# Minibinder variants against a putative phage head-tail adaptor

The starting design was a 66-residue minibinder that lay against its target, a putative phage head-tail adaptor, using its helix, its third strand and the loop after that strand.

Target sequence: MNNVLFIDPGQLTSELALEAMQPLPDGMGGYAETWSEIAMVWGRIEPVSSTQKDFGARPQPEVTHRILMCFREDISTDKRLRKAGRIFALRSVHDPDESGRYLICLAREEGR

Starting binder: SLHRIEIEIEYLPEDRVLIKAAGFDDNGEVLVSFNMHPKVDSEDVLKRLIKHIVQMIELEVRELQQ

The two are predicted to dock like this:
Amino acid sequence: MNNVLFIDPGQLTSELALEAMQPLPDGMGGYAETWSEIAMVWGRIEPVSSTQKDFGARPQPEVTHRILMCFREDISTDKRLRKAGRIFALRSVHDPDESGRYLICLAREEGR
Amino acid sequence: SLHRIEIEIEYLPEDRVLIKAAGFDDNGEVLVSFNMHPKVDSEDVLKRLIKHIVQMIELEVRELQQ
Repeated sequence: MNNVLFIDPGQLTSELALEAMQPLPDGMGGYAETWSEIAMVWGRIEPVSSTQKDFGARPQPEVTHRILMCFREDISTDKRLRKAGRIFALRSVHDPDESGRYLICLAREEGR
Repeated sequence: SLHRIEIEIEYLPEDRVLIKAAGFDDNGEVLVSFNMHPKVDSEDVLKRLIKHIVQMIELEVRELQQ
């Protein structure tokens, strides 16, 4: 039996900050990396199983979560997502059906 | 084409809401509908959520029009 992934818009119930890195002068002739919120987005945060031996399941060791959201053009791996104290570093971003409606982000949660 | 959006919000205990959202064409036919059961603990969160719901409806309807 096929498990077809259906994206239900009603499942996008976690609000996340989309952050971009901005270089900020550090007073010593260089730049510090700072992160600023450029948007708030709504998504679904799903943990990725790391050890399942089922058909087609091949989790990447560096990926901890899959984050589903509505399509937008400014989501790329140079951005990160934040929910309160949780930081998700984006490892890949793709449109699962090429329809311009949704994005799937594979992410690693950094820190705790 | 999208003609009308309906959003019903029912307030529930523990800062949760039940939302029923739907978009309709000019014949009154449902183009898209979904329910949400999020935690909403401030008026600002609710405002941002409503904007998100409208965006979701518009995206789903755009796909139907292509």

From the binder's strand and loop, Phe34, Met36 and Pro38 rested on target Pro9, Gly10 and Thr13, respectively. Along the binder's helix, Arg48 paired with target Glu15, Leu49 and His52 met target Trp42, and Met56 and Leu59 reached target Cys70. Binder Glu60 and Glu63 faced the target stretch from Ser99 to Tyr102.

All structures and binding effects were computed, not measured.

## 1. Phe34→Tyr

Binder Phe34, on the third strand, lay against target Pro9. For Phe34→Tyr, the predicted call was far worse. The variant could not be placed reliably on the target, perhaps because the added hydroxyl was hard to accommodate at a nonpolar contact.

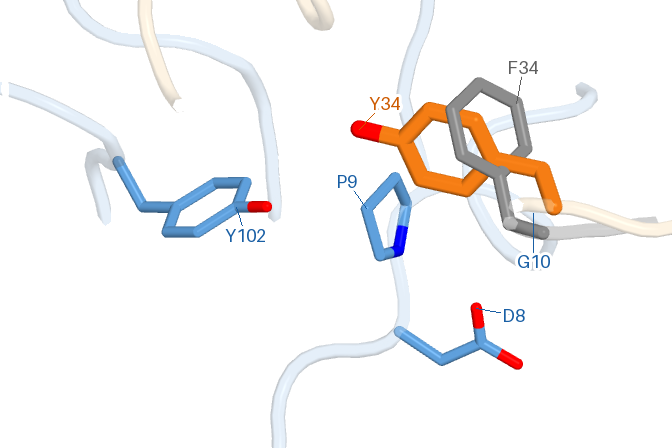
Phe34→Tyr is overlaid on the earlier pose, with the old side chain gray, the new one orange and target Asp8, Pro9, Gly10 and Tyr102 blue. Throughout, dashed lines are the polar contacts of just the one model drawn; a bond that most other predictions lack is treated as absent in the text.

## 2. Gln66→Leu

The binder's last residue, Gln66, grazed target Ser99. With Gln66→Leu, the binder ended up with about the same predicted binding as before. Leucine made no lasting contact, and binder His52 lost its hydrogen bond to the backbone of target Leu12. The terminus seemed to contribute little, and the change was not kept.

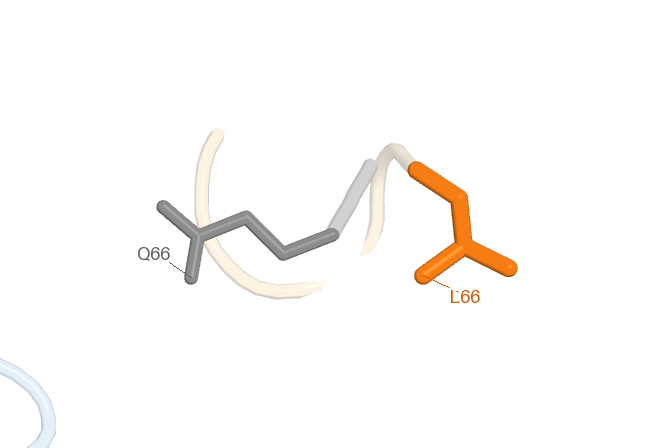
Gln66→Leu is shown with the old binder laid onto the new pose and no target residue close enough to draw.

## 3. Leu59→His

Leu59→His replaced a helix residue that leaned on target Cys70. The binder carrying it roughly matched the running best in modelled binding. Histidine hydrogen-bonded to the backbone of target Gly100, but the binder lost its His52 hydrogen bond and some packing against target Ser99 and Tyr102. Gains and losses may have cancelled, and leucine stayed.

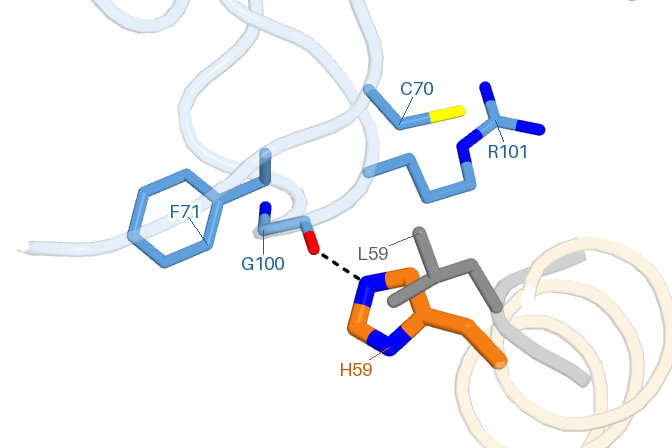
Leu59→His is shown with target Cys70, Phe71, Gly100 and Arg101.

## 4. Val45→Glu

Binder Val45, early in the helix, made slight contact with target Trp42. For Val45→Glu, the computed result was a loss relative to the running best. Glutamate lay against the tryptophan but also came near target Glu15, so repulsion between like charges probably outweighed the packing. The binder's His52 hydrogen bond was again absent.

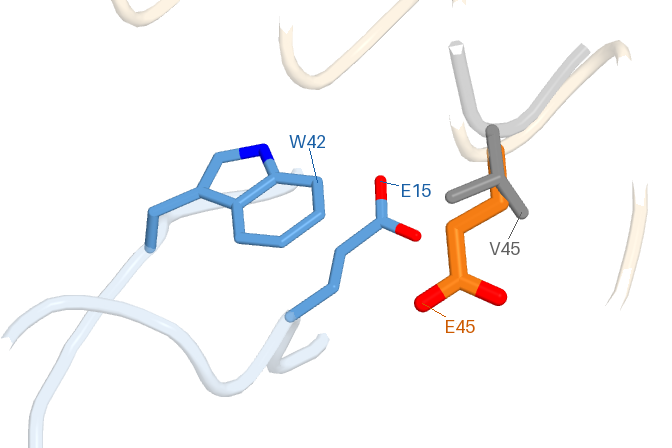
Val45→Glu is shown beside target Glu15 and Trp42.

## 5. Glu63→Tyr

Binder Glu63, late in the helix, rested against target Ser99 and Arg101. The Glu63→Tyr variant was predicted to bind more avidly than the running best. Tyrosine kept both contacts and reached target Asn3, although the binder's His52 hydrogen bond and the contact of its Leu59 with target Cys70 disappeared. A broad aromatic ring plausibly covered this target loop better. The change was carried forward.

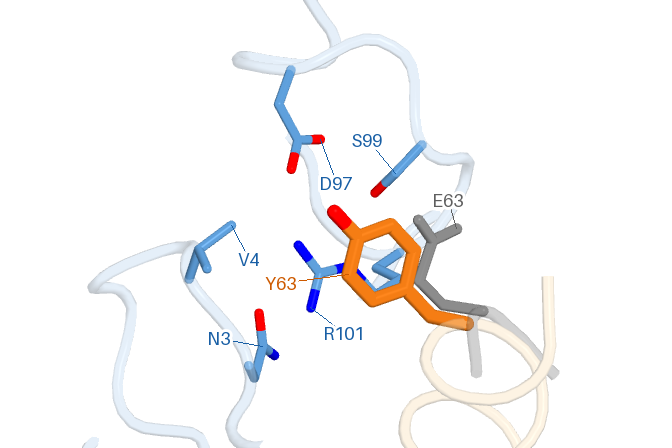
Glu63→Tyr is shown with target Asn3, Val4, Asp97, Ser99 and Arg101.

## 6. Met36→Ser/Leu49→Trp/Tyr63→Gln

In the running best, Met36 touched target Gly10 and Thr13, Leu49 met target Trp42, and Tyr63 met target Asn3, Ser99 and Arg101. When introduced together, Met36→Ser/Leu49→Trp/Tyr63→Gln greatly impaired predicted binding. No dependable bound arrangement emerged. With separate parts of the interface altered at once, no single change could be blamed.

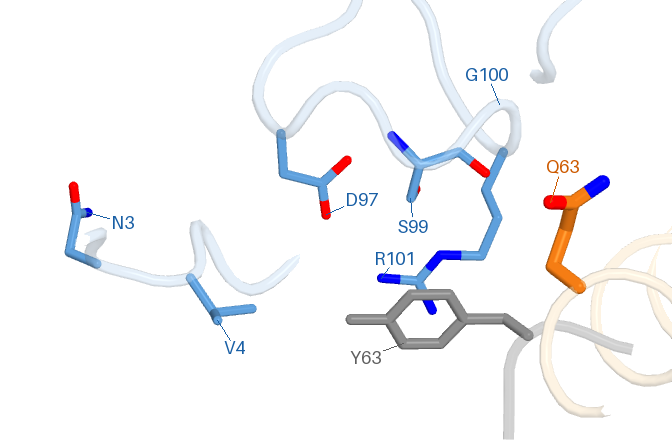
Tyr63→Gln is shown among target residues including Asn3, Ser99 and Arg101.

## 7. Met36→Arg

Met36→Arg changed only the strand residue lying over target Gly10 and Thr13. The computed call was far worse. The binder's position became uncertain, suggesting that a long, charged side chain fitted poorly so close to the target's surface.

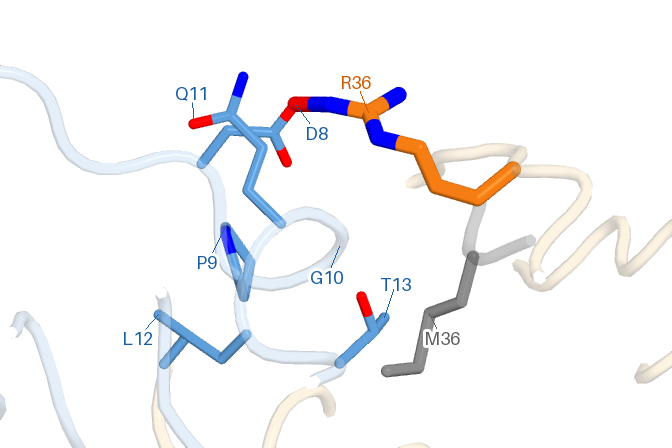
Met36→Arg is shown along the target stretch from Asp8 to Thr13.

## 8. Tyr63→Leu

Binder Tyr63 spanned target Asn3, Ser99 and Arg101. With Tyr63→Leu, predicted binding ended up far worse. Leucine retained only the contact with target Arg101. Hydrophobicity alone was apparently insufficient here, and tyrosine's reach, flat ring or hydroxyl probably mattered.

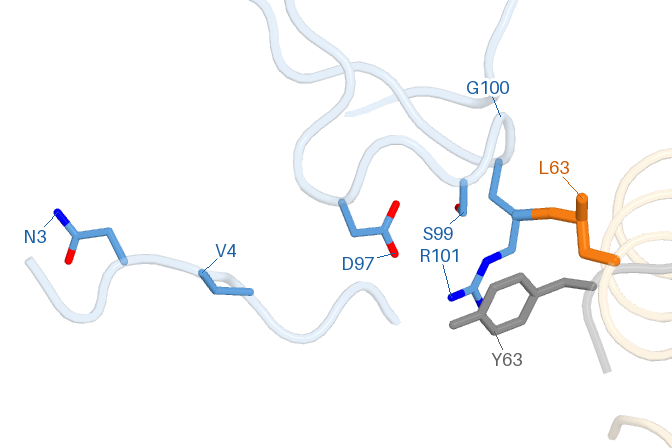
Tyr63→Leu is shown with target Asn3, Val4, Asp97, Ser99, Gly100 and Arg101.

## 9. Phe34→Met/Asn35→His/Tyr63→Val

Binder Phe34 covered target Pro9 and Gly10, its neighbour Asn35 brushed that glycine, and binder Tyr63 met target Asn3, Ser99 and Arg101. The binder carrying Phe34→Met/Asn35→His/Tyr63→Val fell far short of the running best in modelled binding. Its placement was too doubtful to assign contacts. Losing both aromatic rings was a plausible cause, though the effects were not separated.

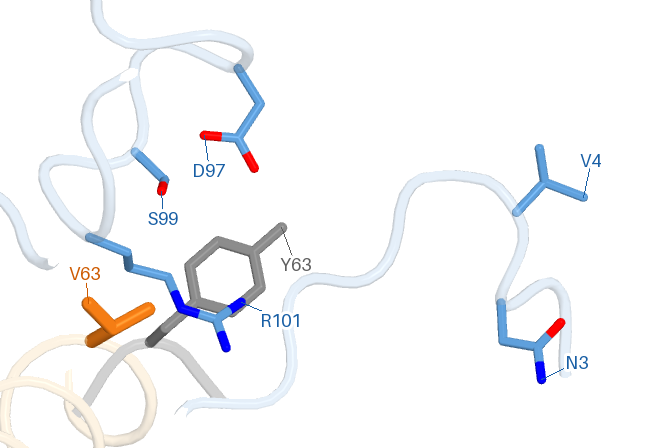
Tyr63→Val is shown with target Asn3, Val4, Asp97, Ser99 and Arg101.

## 10. Met56→Val

Binder Met56, in mid-helix, lay against target Pro9 and Cys70. For Met56→Val, the predicted result was a gain over the running best. Valine touched only the proline, while binder Arg48 gained target Met40 and binder Tyr63 lost target Asn3. The shorter side chain may have let the helix settle more comfortably. This variant became the running best.

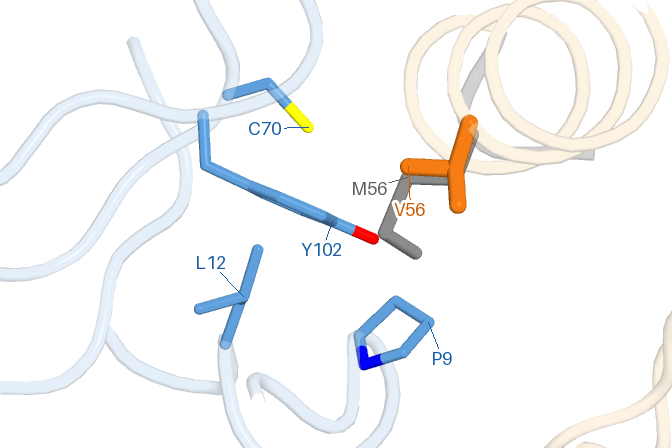
Met56→Val is shown with target Pro9, Leu12, Cys70 and Tyr102.

## 11. Phe34→Leu/Glu60→Arg/Tyr63→His

Binder Glu60 formed a salt bridge with target Arg101 and a hydrogen bond with target Tyr102. Binder Phe34 covered target Pro9 and Gly10, and binder Tyr63 covered target Ser99 and Arg101. The Phe34→Leu/Glu60→Arg/Tyr63→His variant was expected to bind far less avidly than the running best. It yielded no trustworthy complex. Facing one arginine with another likely hurt, but either ring replacement could also have contributed.

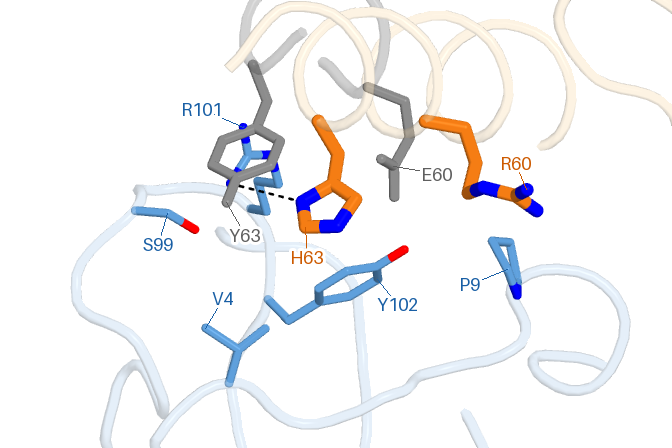
Tyr63→His and Glu60→Arg are shown with target Val4, Pro9, Ser99, Arg101 and Tyr102.

## 12. Tyr11→Phe/Ile19→Val/Gln65→Leu

Binder Tyr11, Ile19 and Gln65 sat on the first strand, second strand and helix, respectively, and none consistently touched the target. Introduced together, Tyr11→Phe/Ile19→Val/Gln65→Leu improved predicted binding. The new residues also stayed off the target, though binder Pro38 gained contact with target Trp42. Their own contacts did not explain the gain, which might reflect a small adjustment of the binder's fold. All three were carried forward.

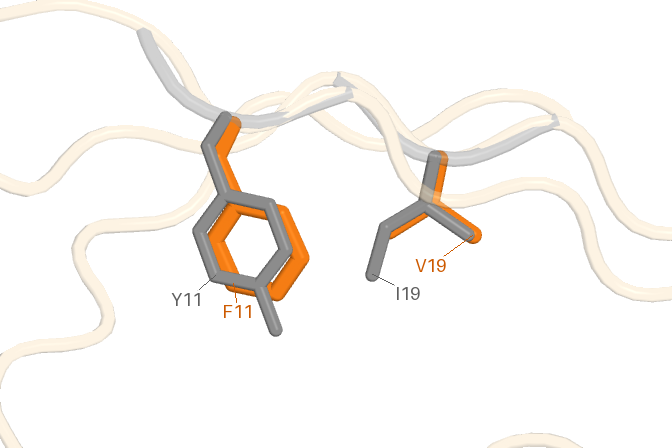
Tyr11→Phe and Ile19→Val are shown with no target residue near enough to draw.

## 13. Glu29→Asn

Binder Glu29 lay in a loop without a regular partner on the target. For Glu29→Asn, the predicted call was essentially no difference. Asparagine found no partner either, so the charge here seemed unimportant. The change was not kept.

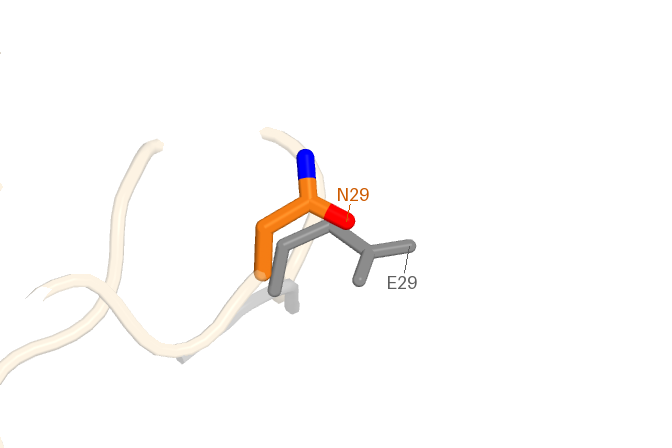
Glu29→Asn is shown with no target residue within drawing range.

## 14. Arg62→Pro

Binder Arg62, in the helix, only skimmed target Gly100. With Arg62→Pro, the binder ended up binding worse in the prediction. Proline made no persistent target contact. Because it lacks a backbone amide hydrogen, it may have disturbed the helical turn carrying binder Glu60 and Tyr63.

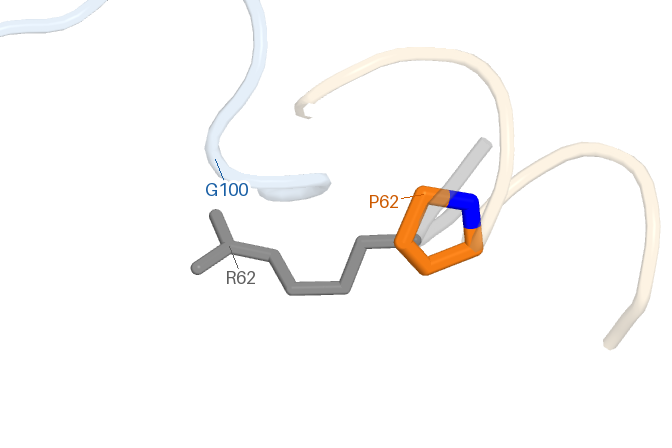
Arg62→Pro is shown near target Gly100.

## 15. Met36→Thr/Gln55→Tyr/Val56→Phe

Binder Met36 rested on target Gly10 and binder Val56 on target Pro9, while binder Gln55 grazed target Cys70 and Phe71. The binder carrying Met36→Thr/Gln55→Tyr/Val56→Phe underperformed the running best in computed binding. Threonine hydrogen-bonded to the target backbone at Gly10, and tyrosine did so at Phe71 while leaning on target Cys70. Phenylalanine reached target Pro9, Cys70 and Tyr102. However, binder Glu60 lost its hydrogen bond and packing with target Tyr102, possibly crowded out by the phenylalanine.

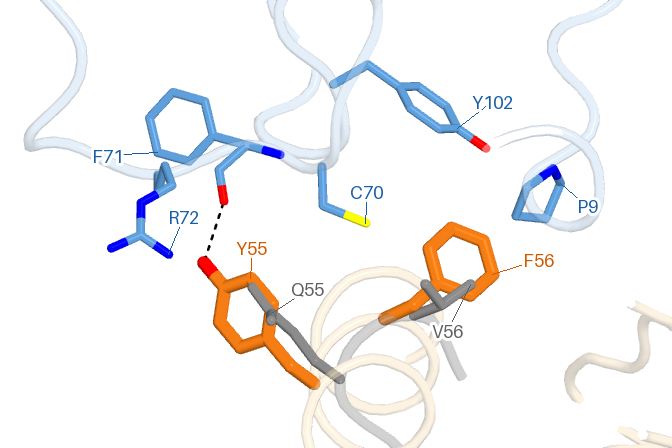
Val56→Phe and Gln55→Tyr are shown with target Pro9, Cys70, Phe71, Arg72 and Tyr102.

## 16. Val45→Ala/Arg48→Ala/Glu60→Arg

On the binder's helix, Val45 touched target Trp42, while Arg48 and Glu60 formed salt bridges with target Glu15 and Arg101, respectively. For Val45→Ala/Arg48→Ala/Glu60→Arg, the predicted result was a large loss relative to the running best. No convincing binding position was found. Removing both salt bridges was a likely cause, although no change was tested alone.

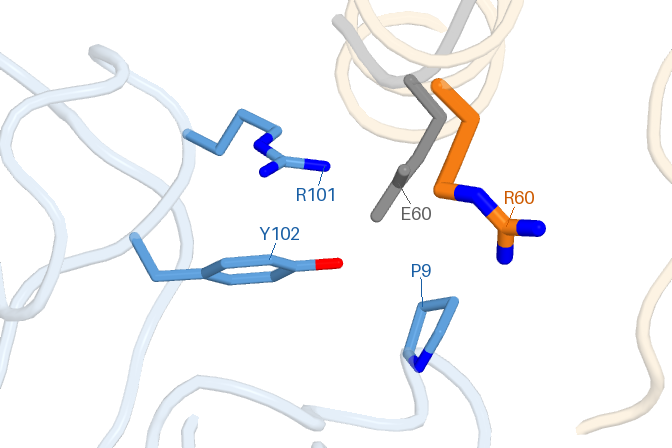
Glu60→Arg is shown with target Pro9, Arg101 and Tyr102.

## 17. Met36→Ala/Val56→Met/Arg62→Asn

Binder Met36 and Val56 met target Gly10 and Pro9, respectively, and binder Arg62 brushed target Gly100. The Met36→Ala/Val56→Met/Arg62→Asn variant was expected to bind less avidly than the running best. Alanine kept its position's contact, asparagine did not, and methionine reached target Pro9, Leu12 and Cys70. Elsewhere in the binder, His52 regained its hydrogen bond, Glu60 touched target Pro9, and Pro38 lost target Trp42. The outcome fitted the earlier preference for valine over methionine, though the other changes may have shared the cost.

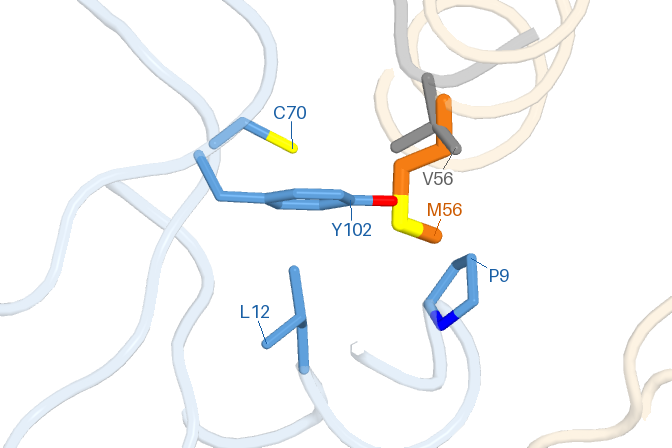
Val56→Met is shown with target Pro9, Leu12, Cys70 and Tyr102.

## 18. Leu49→Tyr

Binder Leu49 sat on the helix against target Trp42. When introduced alone, Leu49→Tyr severely impaired predicted binding. Tyrosine still met the tryptophan, and binder Leu59 regained target Cys70, but binder Pro38 lost target Thr13 and Trp42. The larger ring probably pushed the binder's loop away from the target.

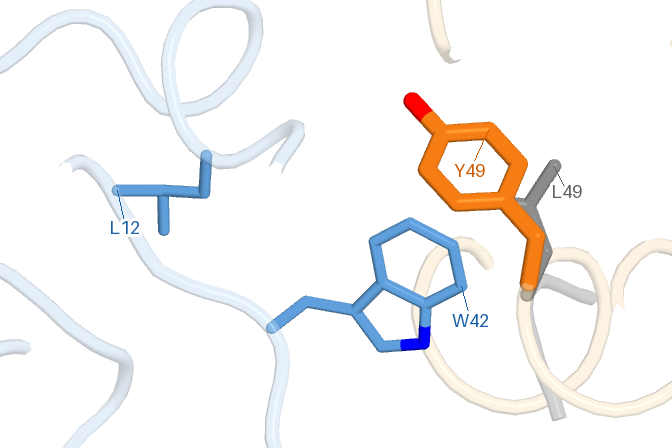
Leu49→Tyr is shown beside target Leu12 and Trp42.

## 19. Asn35→Glu/Leu49→Tyr/Tyr63→Thr

Binder Asn35 skimmed target Gly10, binder Leu49 met target Trp42, and binder Tyr63 covered target Ser99 and Arg101. For Asn35→Glu/Leu49→Tyr/Tyr63→Thr, the computed call was far worse. The complex was too uncertain to interpret. Leu49→Tyr had been very costly alone, and losing the ring at binder position 63 likely added to the damage.

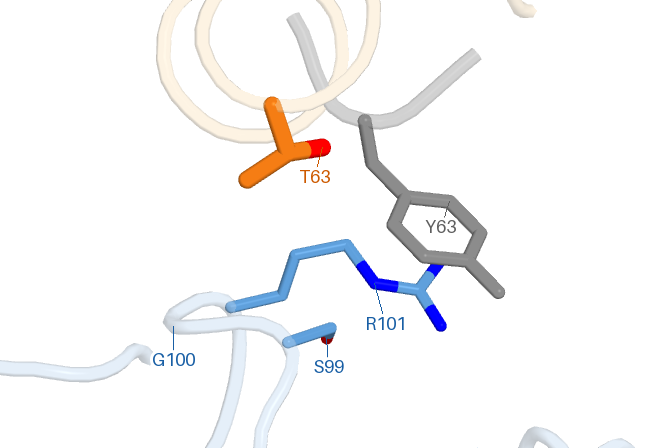
Tyr63→Thr is shown with target Ser99, Gly100 and Arg101.

## The best design and what the predictions favored

Variant 12 was the best overall, with far better predicted binding than the start and a confidently modelled interface. It carried Tyr11→Phe/Ile19→Val/Met56→Val/Glu63→Tyr/Gln65→Leu.

Final binder: SLHRIEIEIEFLPEDRVLVKAAGFDDNGEVLVSFNMHPKVDSEDVLKRLIKHIVQVIELEVRYLLQ

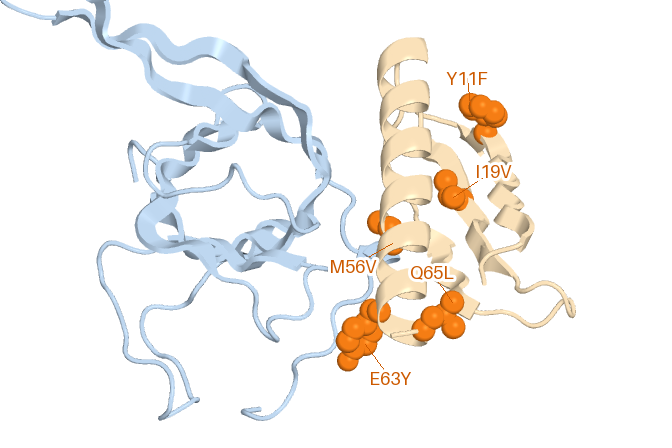
The whole final complex is shown with the target pale blue, the binder pale orange and side chains that differ from the start as orange spheres.

Over target Pro9 and Gly10, the predictions favored nonpolar binder side chains: phenylalanine at 34, methionine at 36 and a compact valine at 56. Around target Trp42, the favored binder placed Pro38, Val45, Leu49 and His52. Against target Ser99 and Arg101, tyrosine was the best residue tried at binder position 63. The best design also kept binder Arg48 paired with target Glu15, and binder Glu60 with target Arg101 and Tyr102, although these were only changed in combination. Binder positions 29, 59 and 66 tolerated the one replacement tried at each.

In the binder, the predictions disfavored an added hydroxyl at 34, arginine at 36, a negative charge at 45, a bulky aromatic at 49, proline at 62 and leucine at 63. Overall, they favored side chains of suitable size and charge over those that simply added contacts.